Interviewer: The target is a bacterial GIY-YIG domain-containing protein, with this sequence: MPDKNWSSYLLKCSDGSLYCGVTKNMENRLIKHNEGTASKDTRSRLPVKLAAIKGDFTKREAFHLEYQIKNTPTHKKIATLNDWKPEN

The starting nanobody, numbered sequentially along its chain, is: QVQLVESGGGLVQAGDSLRLSCAASGRISSNSIMGWFRQALGKEREFVAVIIGSRAQAYYTDSVKGRFTISRDNAKNTVYLQMNSLKPEDTAVYYCARLLGYYVDGGYKSDGYHYWGQGTQVTVSS

Predicted structure:
């Protein structure tokens, strides 16, 4: 059975924008973002802070939510994360 | 399936400290979102603290910042709430929860609980 240890998350960047990602370890991932070693997008807009997270997902579920959030206007991204539910 | 059992509550005086424990019956992954909530008599349950990971990913309601510390020991499947400088207004039943999600500006999501403990009473007299 696939592990449910993935999360989808949103970071608030220094310019007010929201970055969406997925991870199995939010603590380590946030450190890497703020060290400038995680993504070119966040590296140019540091520091970043956690804005929202939702977890207990399989890998497939977390990436599905990430895809939907990336296709969502900025002002709706947090609500999309909060309202999203895995199938079943 | 996870069951959560809180312990460590009691009757103390203002200024005292207490440490609450929340034992989980199933494995808590390092990425699990664990939290503490409280409900005073006649009031709605309110957010107190949440921890994501084991170190700097902890968030608190304003009224407890600087006084309460949430922590976890993943080897023991246990989450703690260290409560210092207790005040009468901290009197409540304290609940441990495993959350689906956490929204930093809003605290928690009402539909985001996976599991919920039975609570432990904390009473702070003046």
């Amino acid at each position: 059975m696939p592990d449910k240890n993935w999360s989808s998350y949103l970071l608030k960047c220094s310019d007010g924008s929201l970055y969406c990602g997925v991870t199995k370890n939010m603590e380590n991932r946030l450190i890497k973002h703020n060290e400038g070693t995680a993504s070119k997008d966040t590296r140019s807009r540091l520091p970043v802070k956690l804005a929202a997270i939702k977890g207990d997902f399989t890998k497939r579920e977390a990436f599905h939510l990430e895809y939907q959030i990336k296709n969502t206007p900025t002002h709706k991204k947090i609500a999309t994360l909060n309202d999203w539910k895995p199938e079943n | 399936q996870v069951q959560l059992v809180e312990s460590g509550g009691g009757l103390v005086q203002a200024g005292d400290s207490l440490r609450l424990s929340c034992a989980a019956s199933g494995r808590i992954s390092s990425n699990s979102i664990m939290g503490w909530f409280r409900q005073a008599l006649g009031k709605e349950r309110e957010f107190v603290a949440v921890i994501i990971g084991s170190r700097a990913q902890a968030y608190y309601t304003d009224s407890v910042k600087g006084r309460f510390t949430i922590s976890r020991d993943n080897a023991k499947n246990t989450v703690y709430l260290q409560m210092n400088s207790l005040k009468p207004e901290d009197t409540a039943v304290y609940y441990c929860a495993r959350l689906l999600g956490y929204y930093v500006d809003g605290g928690y999501k009402s539909d985001g609980y996976h599991y919920w403990g039975q609570g432990t009473q904390v009473t702070v007299s003046s």

Designer: All structures here, and all verdicts on whether binding rises, falls or holds, are computed rather than measured.

Interviewer: What happens with arginine in place of the nanobody's Ser29, in CDR1, and aspartate in place of its Tyr102, in CDR3?

Designer: Predicted affinity decreases sharply, and neither mutation is kept. Ser29 only grazes the target's Asn5, whereas Tyr102 forms a backbone-to-backbone hydrogen bond with Ile53, on a target strand. The variant has no reliable modelled pose, and this round cannot apportion the blame.

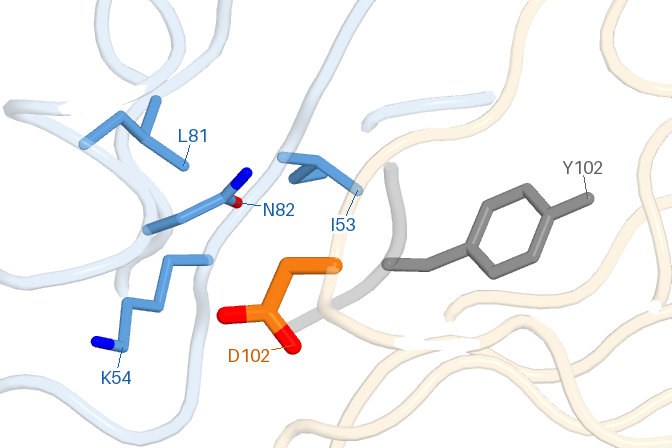
Aspartate (orange) in place of Tyr102 (gray), with the target's Ile53, Lys54, Leu81 and Asn82 (blue). These views use one predicted model apiece and draw its polar contacts as dashes; the text goes by what most predictions agree on, which may be fewer bonds.

Interviewer: And proline in place of Ile52, in CDR2?

Designer: It is far inferior by the score. The binder's Ile52 packs against the target's Met26 and Ile53, a hydrophobic patch spanning a helix and a strand. Proline leaves the pose uncertain, possibly because its ring restricts the backbone and covers that patch poorly.

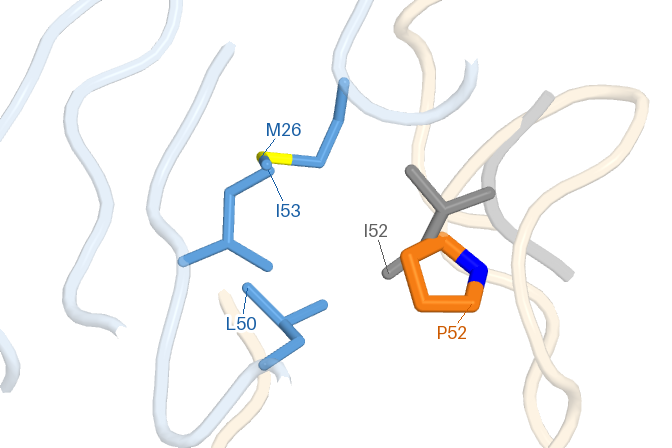
Proline in place of Ile52, with the target's Met26, Leu50 and Ile53.

Interviewer: What about lysine in place of Tyr102?

Designer: Predicted affinity decreases steeply, and no convincing pose emerges. Lysine could in principle make the same backbone bond to the target's Ile53, so I infer that the side chain matters too. A charge may be costly to bury here.

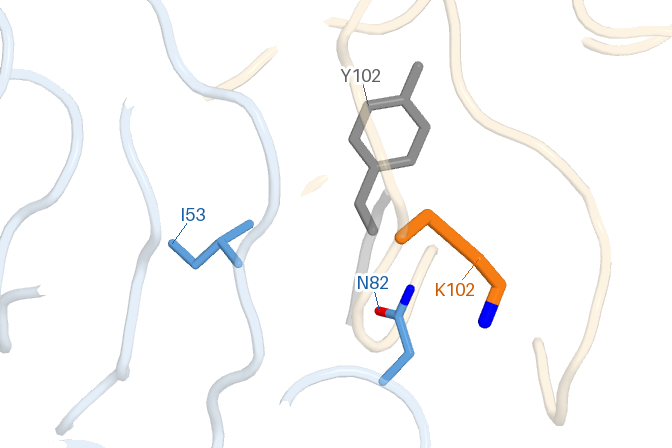
Lysine in place of Tyr102, with the target's Ile53 and Asn82.

Interviewer: How does CDR3 take leucine in place of Tyr103 together with histidine in place of Val104?

Designer: The pair is inferior by the score, so the baseline stays. Tyr103 rests against the target's helical Ile78. Val104 packs against the target's Leu50 and Ala51 and shares a backbone hydrogen bond with Ala51. The variant's pose is uncertain. Histidine may suit that nonpolar strand poorly, but this round cannot separate the mutations.

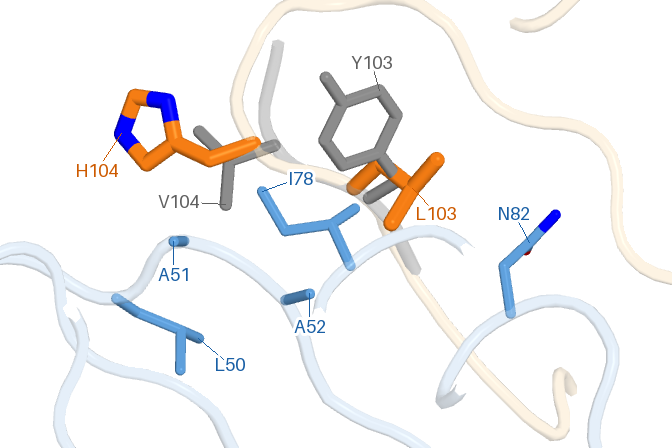
Leucine and histidine in place of Tyr103 and Val104, with the target's Leu50, Ala51, Ala52, Ile78 and Asn82.

Interviewer: Suppose we put methionine in place of Tyr102.

Designer: Predicted affinity is about unchanged, and tyrosine stays. Methionine preserves the backbone bond to the target's Ile53. Elsewhere, the binder's Asn31 gains hydrogen bonds to the backbone of the target's Lys24 and Asn25, while its Ile52 loses contact with Ile53. Apparently a sizeable uncharged side chain suffices at 102, even without a ring.

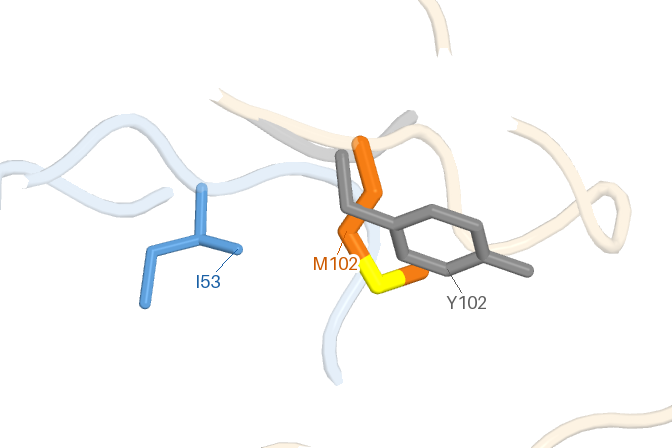
Methionine in place of Tyr102, with the target's Ile53.

Interviewer: What does leucine in place of Tyr103 do alone?

Designer: Predicted affinity increases, and this becomes the baseline. Leucine retains the packing against the target's Ile78 and adds contact with Asn82. A side chain smaller than tyrosine may settle more easily against this helix. The result also points to histidine at 104 as the trouble in the earlier pair.

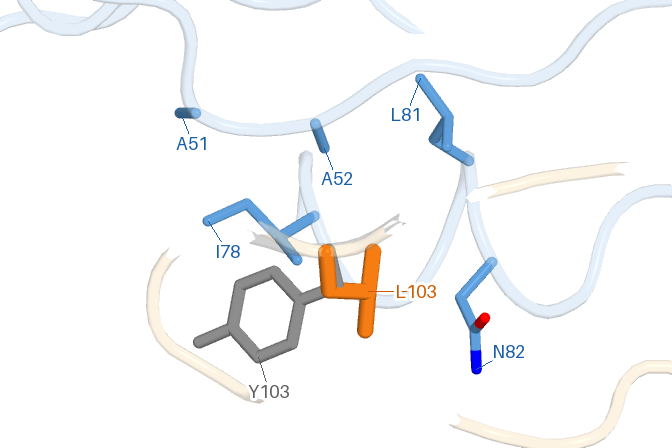
Leucine in place of Tyr103, with the target's Ala51, Ala52, Ile78, Leu81 and Asn82.

Interviewer: How about phenylalanine in place of Ile52?

Designer: By the score it is far inferior to the baseline. Isoleucine's fit against the target's Met26 and Ile53 gives way to an unreliable pose. Hydrophobicity alone seems insufficient, and the ring is probably too bulky for the space.

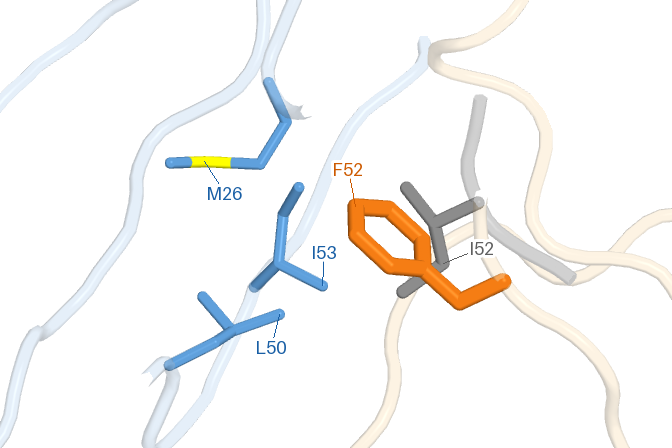
Phenylalanine in place of Ile52, with the target's Met26, Leu50 and Ile53.

Interviewer: And glutamate in place of Tyr102?

Designer: There is a large decrease in predicted affinity. With no dependable pose, the backbone bond to the target's Ile53 cannot be confirmed. Lysine and glutamate both fare badly where methionine is tolerated, suggesting that this site dislikes charge of either sign.

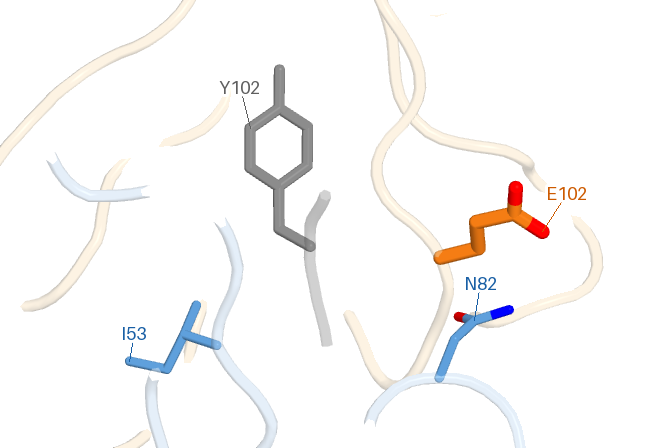
Glutamate in place of Tyr102, laid onto the earlier design's pose, with the target's Ile53 and Asn82.

Interviewer: What comes of serine in place of Leu103?

Designer: The two are about level by the score, so leucine remains. Serine trades packing against the target's Ile78 and Asn82 for a hydrogen bond to Asn82, and the binder's Asn31 loses its bond to the backbone of the target's Met26. The new polar contact may offset those losses, so 103 need not be hydrophobic.

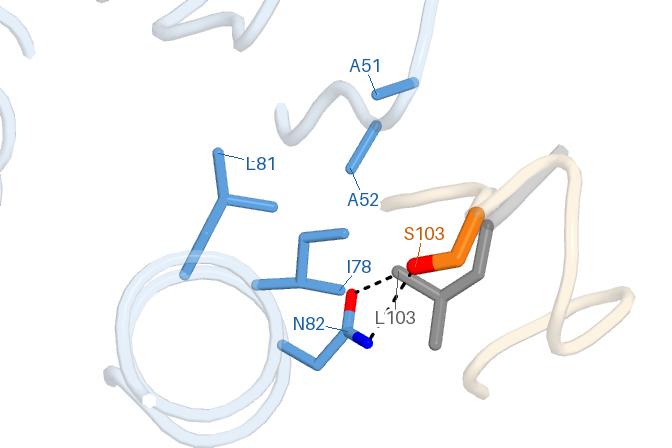
Serine in place of Leu103, with the target's Ala51, Ala52, Ile78, Leu81 and Asn82.

Interviewer: What about serine in place of Arg98, in CDR3?

Designer: Predicted affinity decreases greatly. Arg98 forms a salt bridge with Asp56, in a target loop, and serine has neither the charge nor the reach to replace it. The variant cannot be placed reliably, which suggests that the bridge helps anchor the nanobody.

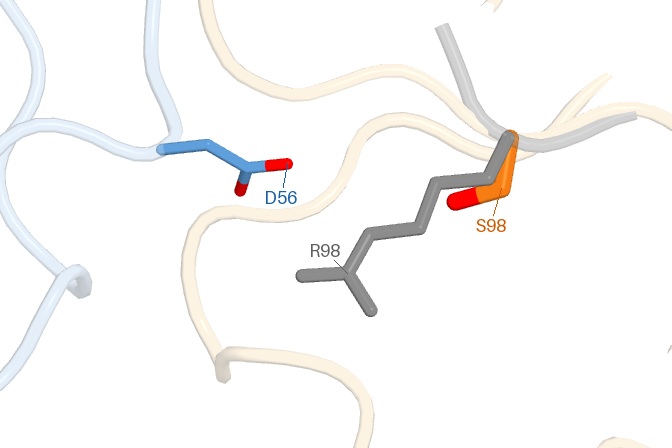
Serine in place of Arg98, laid onto the earlier design's pose, with the target's Asp56.

Interviewer: And valine in place of Ile52?

Designer: Predicted affinity holds roughly steady, and the baseline keeps isoleucine. Valine packs against the same target residues, Met26 and Ile53. Both side chains are nonpolar and branch close to the backbone, a compact shape that seems to fit where proline and phenylalanine do not.

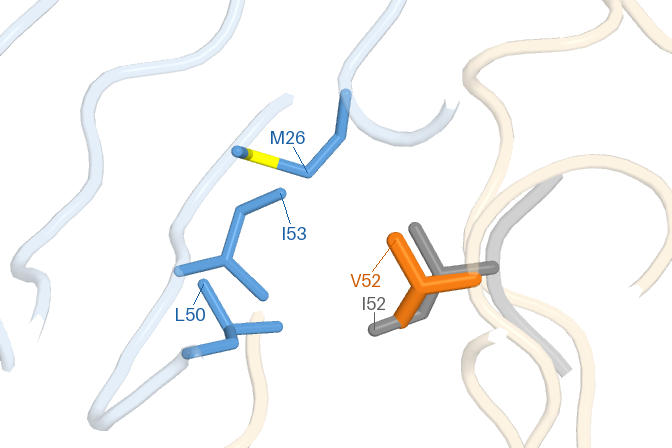
Valine in place of Ile52, with the target's Met26, Leu50 and Ile53.

Interviewer: How does proline fare in place of Tyr102?

Designer: It comes out far inferior by the score, without a trustworthy pose. Tyrosine and methionine both bond to the target's Ile53 through the backbone. Proline lacks an amide hydrogen and constrains the chain, so it probably disrupts this pairing with the strand.

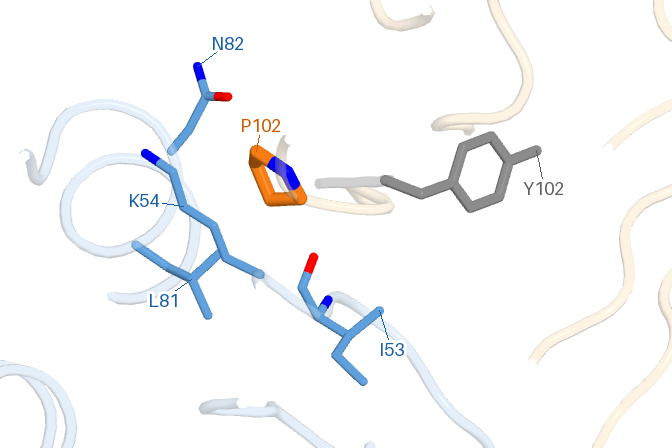
Proline in place of Tyr102, with the target's Ile53, Lys54, Leu81 and Asn82.

Interviewer: In CDR1, what about tryptophan in place of Ile33?

Designer: Predicted affinity decreases by a wide margin. The binder's Ile33 leans on the target's Ile53, as its Ile52 does. With tryptophan the pose is unresolved, plausibly because such a large ring crowds an already occupied patch.

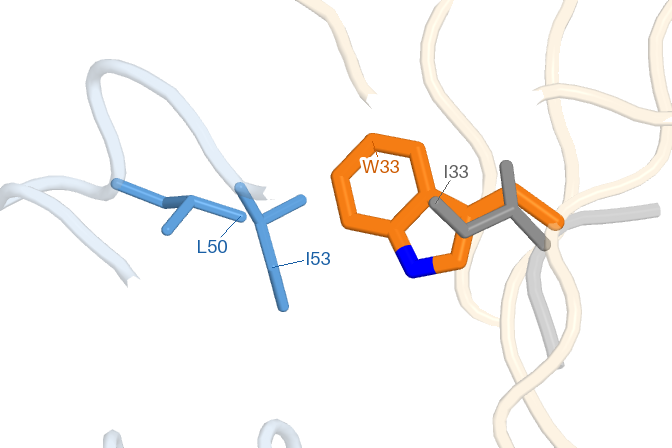
Tryptophan in place of Ile33, with the target's Leu50 and Ile53.

Interviewer: And glutamate in place of Ser30, in the same loop?

Designer: The score is essentially unmoved, and serine stays. Either residue only brushes Asn25, in a target loop. This position seems to lie at the rim, where a charge can remain in water without contributing much.

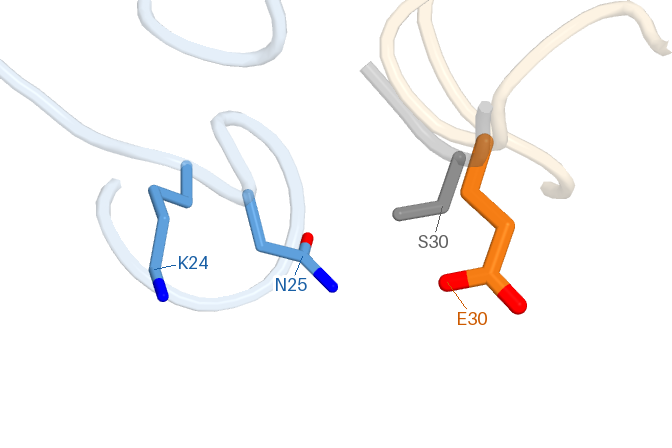
Glutamate in place of Ser30, with the target's Lys24 and Asn25.

Interviewer: What happens with aspartate in place of Ser54, in CDR2?

Designer: Predicted affinity stays about the same, so it is not adopted. Serine hydrogen-bonds to the target's helical Glu27 through both backbone and side chain, while aspartate keeps only the backbone bond. That may be the more important one, though the contacts do not explain why neighbouring negative charges cost so little.

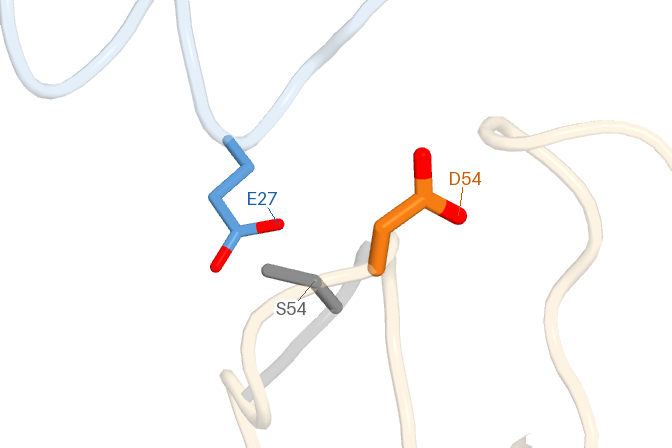
Aspartate in place of Ser54, with the target's Glu27.

Interviewer: What about phenylalanine in place of Gly101, in CDR3?

Designer: This is superior by the score and joins Leu103 in the baseline. Glycine makes only glancing contact with the target's Ile53 and Lys54. Phenylalanine packs against Ala52 and Lys54 on the strand, and Leu81 and Asn82 on the helix, although the binder's Leu103 gives up its contact with Asn82. The ring probably fills space that glycine leaves empty, burying nonpolar surface.

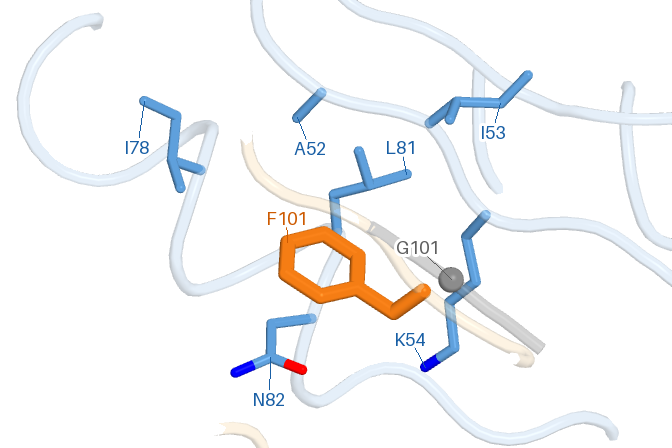
Phenylalanine in place of Gly101, with the target's Ala52, Ile53, Lys54, Ile78, Leu81 and Asn82.

Interviewer: On that baseline, how does aspartate do in place of Ser54?

Designer: Again predicted affinity is about unchanged, and serine remains. The side-chain bond to the target's Glu27 disappears while the backbone bond survives. Seeing this on both baselines supports the idea that the hydroxyl is dispensable.

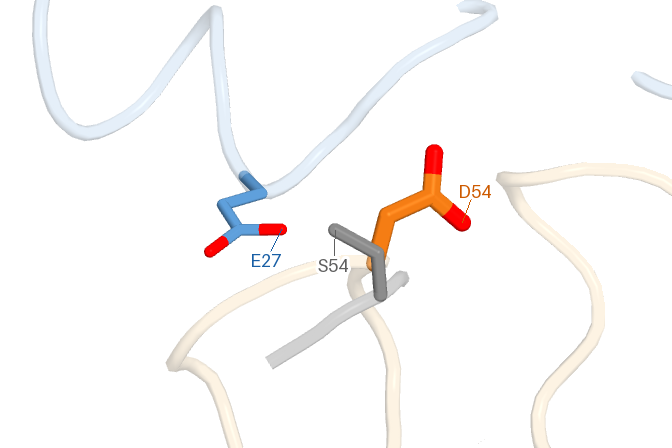
Aspartate in place of Ser54, with the target's Glu27.

Interviewer: And isoleucine in place of Gln57, in CDR2, with serine in place of Asp111, in CDR3?

Designer: Predicted affinity increases, and both mutations are carried forward. Gln57 only skims the target's Glu27, Leu30 and Leu50, whereas isoleucine packs against Met26 and Glu27. Asp111 has no lasting target contact, and serine just grazes Asn82. Extra nonpolar packing on the helix is a plausible explanation, but neither mutation appears alone, so neither can take the credit.

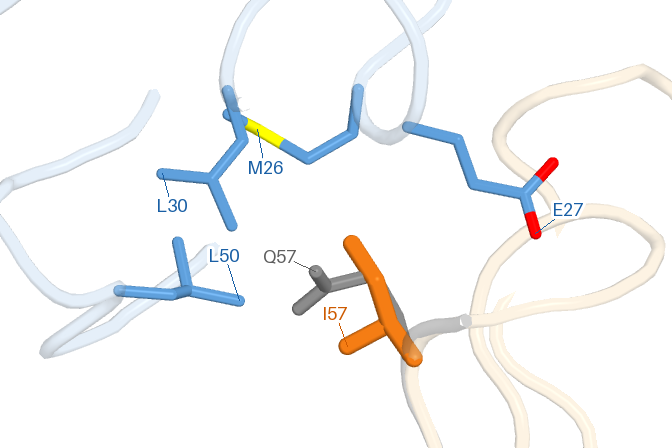
Isoleucine in place of Gln57, with the target's Met26, Glu27, Leu30 and Leu50.

Interviewer: Which design is best overall?

Designer: The one carrying Ile57, Phe101, Leu103 and Ser111. It is far superior to the start by the score, and its interface is predicted with confidence. Its sequence is: QVQLVESGGGLVQAGDSLRLSCAASGRISSNSIMGWFRQALGKEREFVAVIIGSRAIAYYTDSVKGRFTISRDNAKNTVYLQMNSLKPEDTAVYYCARLLFYLVDGGYKSSGYHYWGQGTQVTVSS

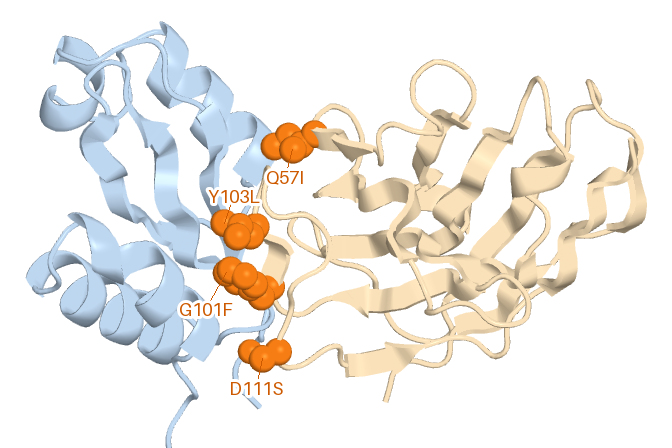
The final complex, with the target pale blue, the binder pale orange and the side chains that differ from the start as orange spheres.

Interviewer: So what does this target want from a binder?

Designer: The predictions favor a CDR3 that lies along the target's strand, with the binder's Leu100, Tyr102 and Val104 making backbone bonds to Gly55, Ile53 and Ala51. They favor an aromatic ring at 101 between strand and helix, a sizeable uncharged residue at 102, leucine or serine at 103, and valine retained at 104. Arginine at 98 supplies the salt bridge to the target's Asp56.

The patch around the target's Met26 and Ile53 favors compact, branched hydrophobic residues: isoleucine at binder position 33, isoleucine or valine at 52, and possibly isoleucine at 57. The backbone of binder residues 54 to 56 holds the target's Glu27, while the binder's Asn31, never varied here, bonds to the target's Ser7 and nearby backbone. Positions 30 and 54 tolerate an acidic side chain without gain.

The predictions argue against large rings at 33 or 52, proline at 52 or 102, charge at 102, losing Arg98, and probably histidine at 104.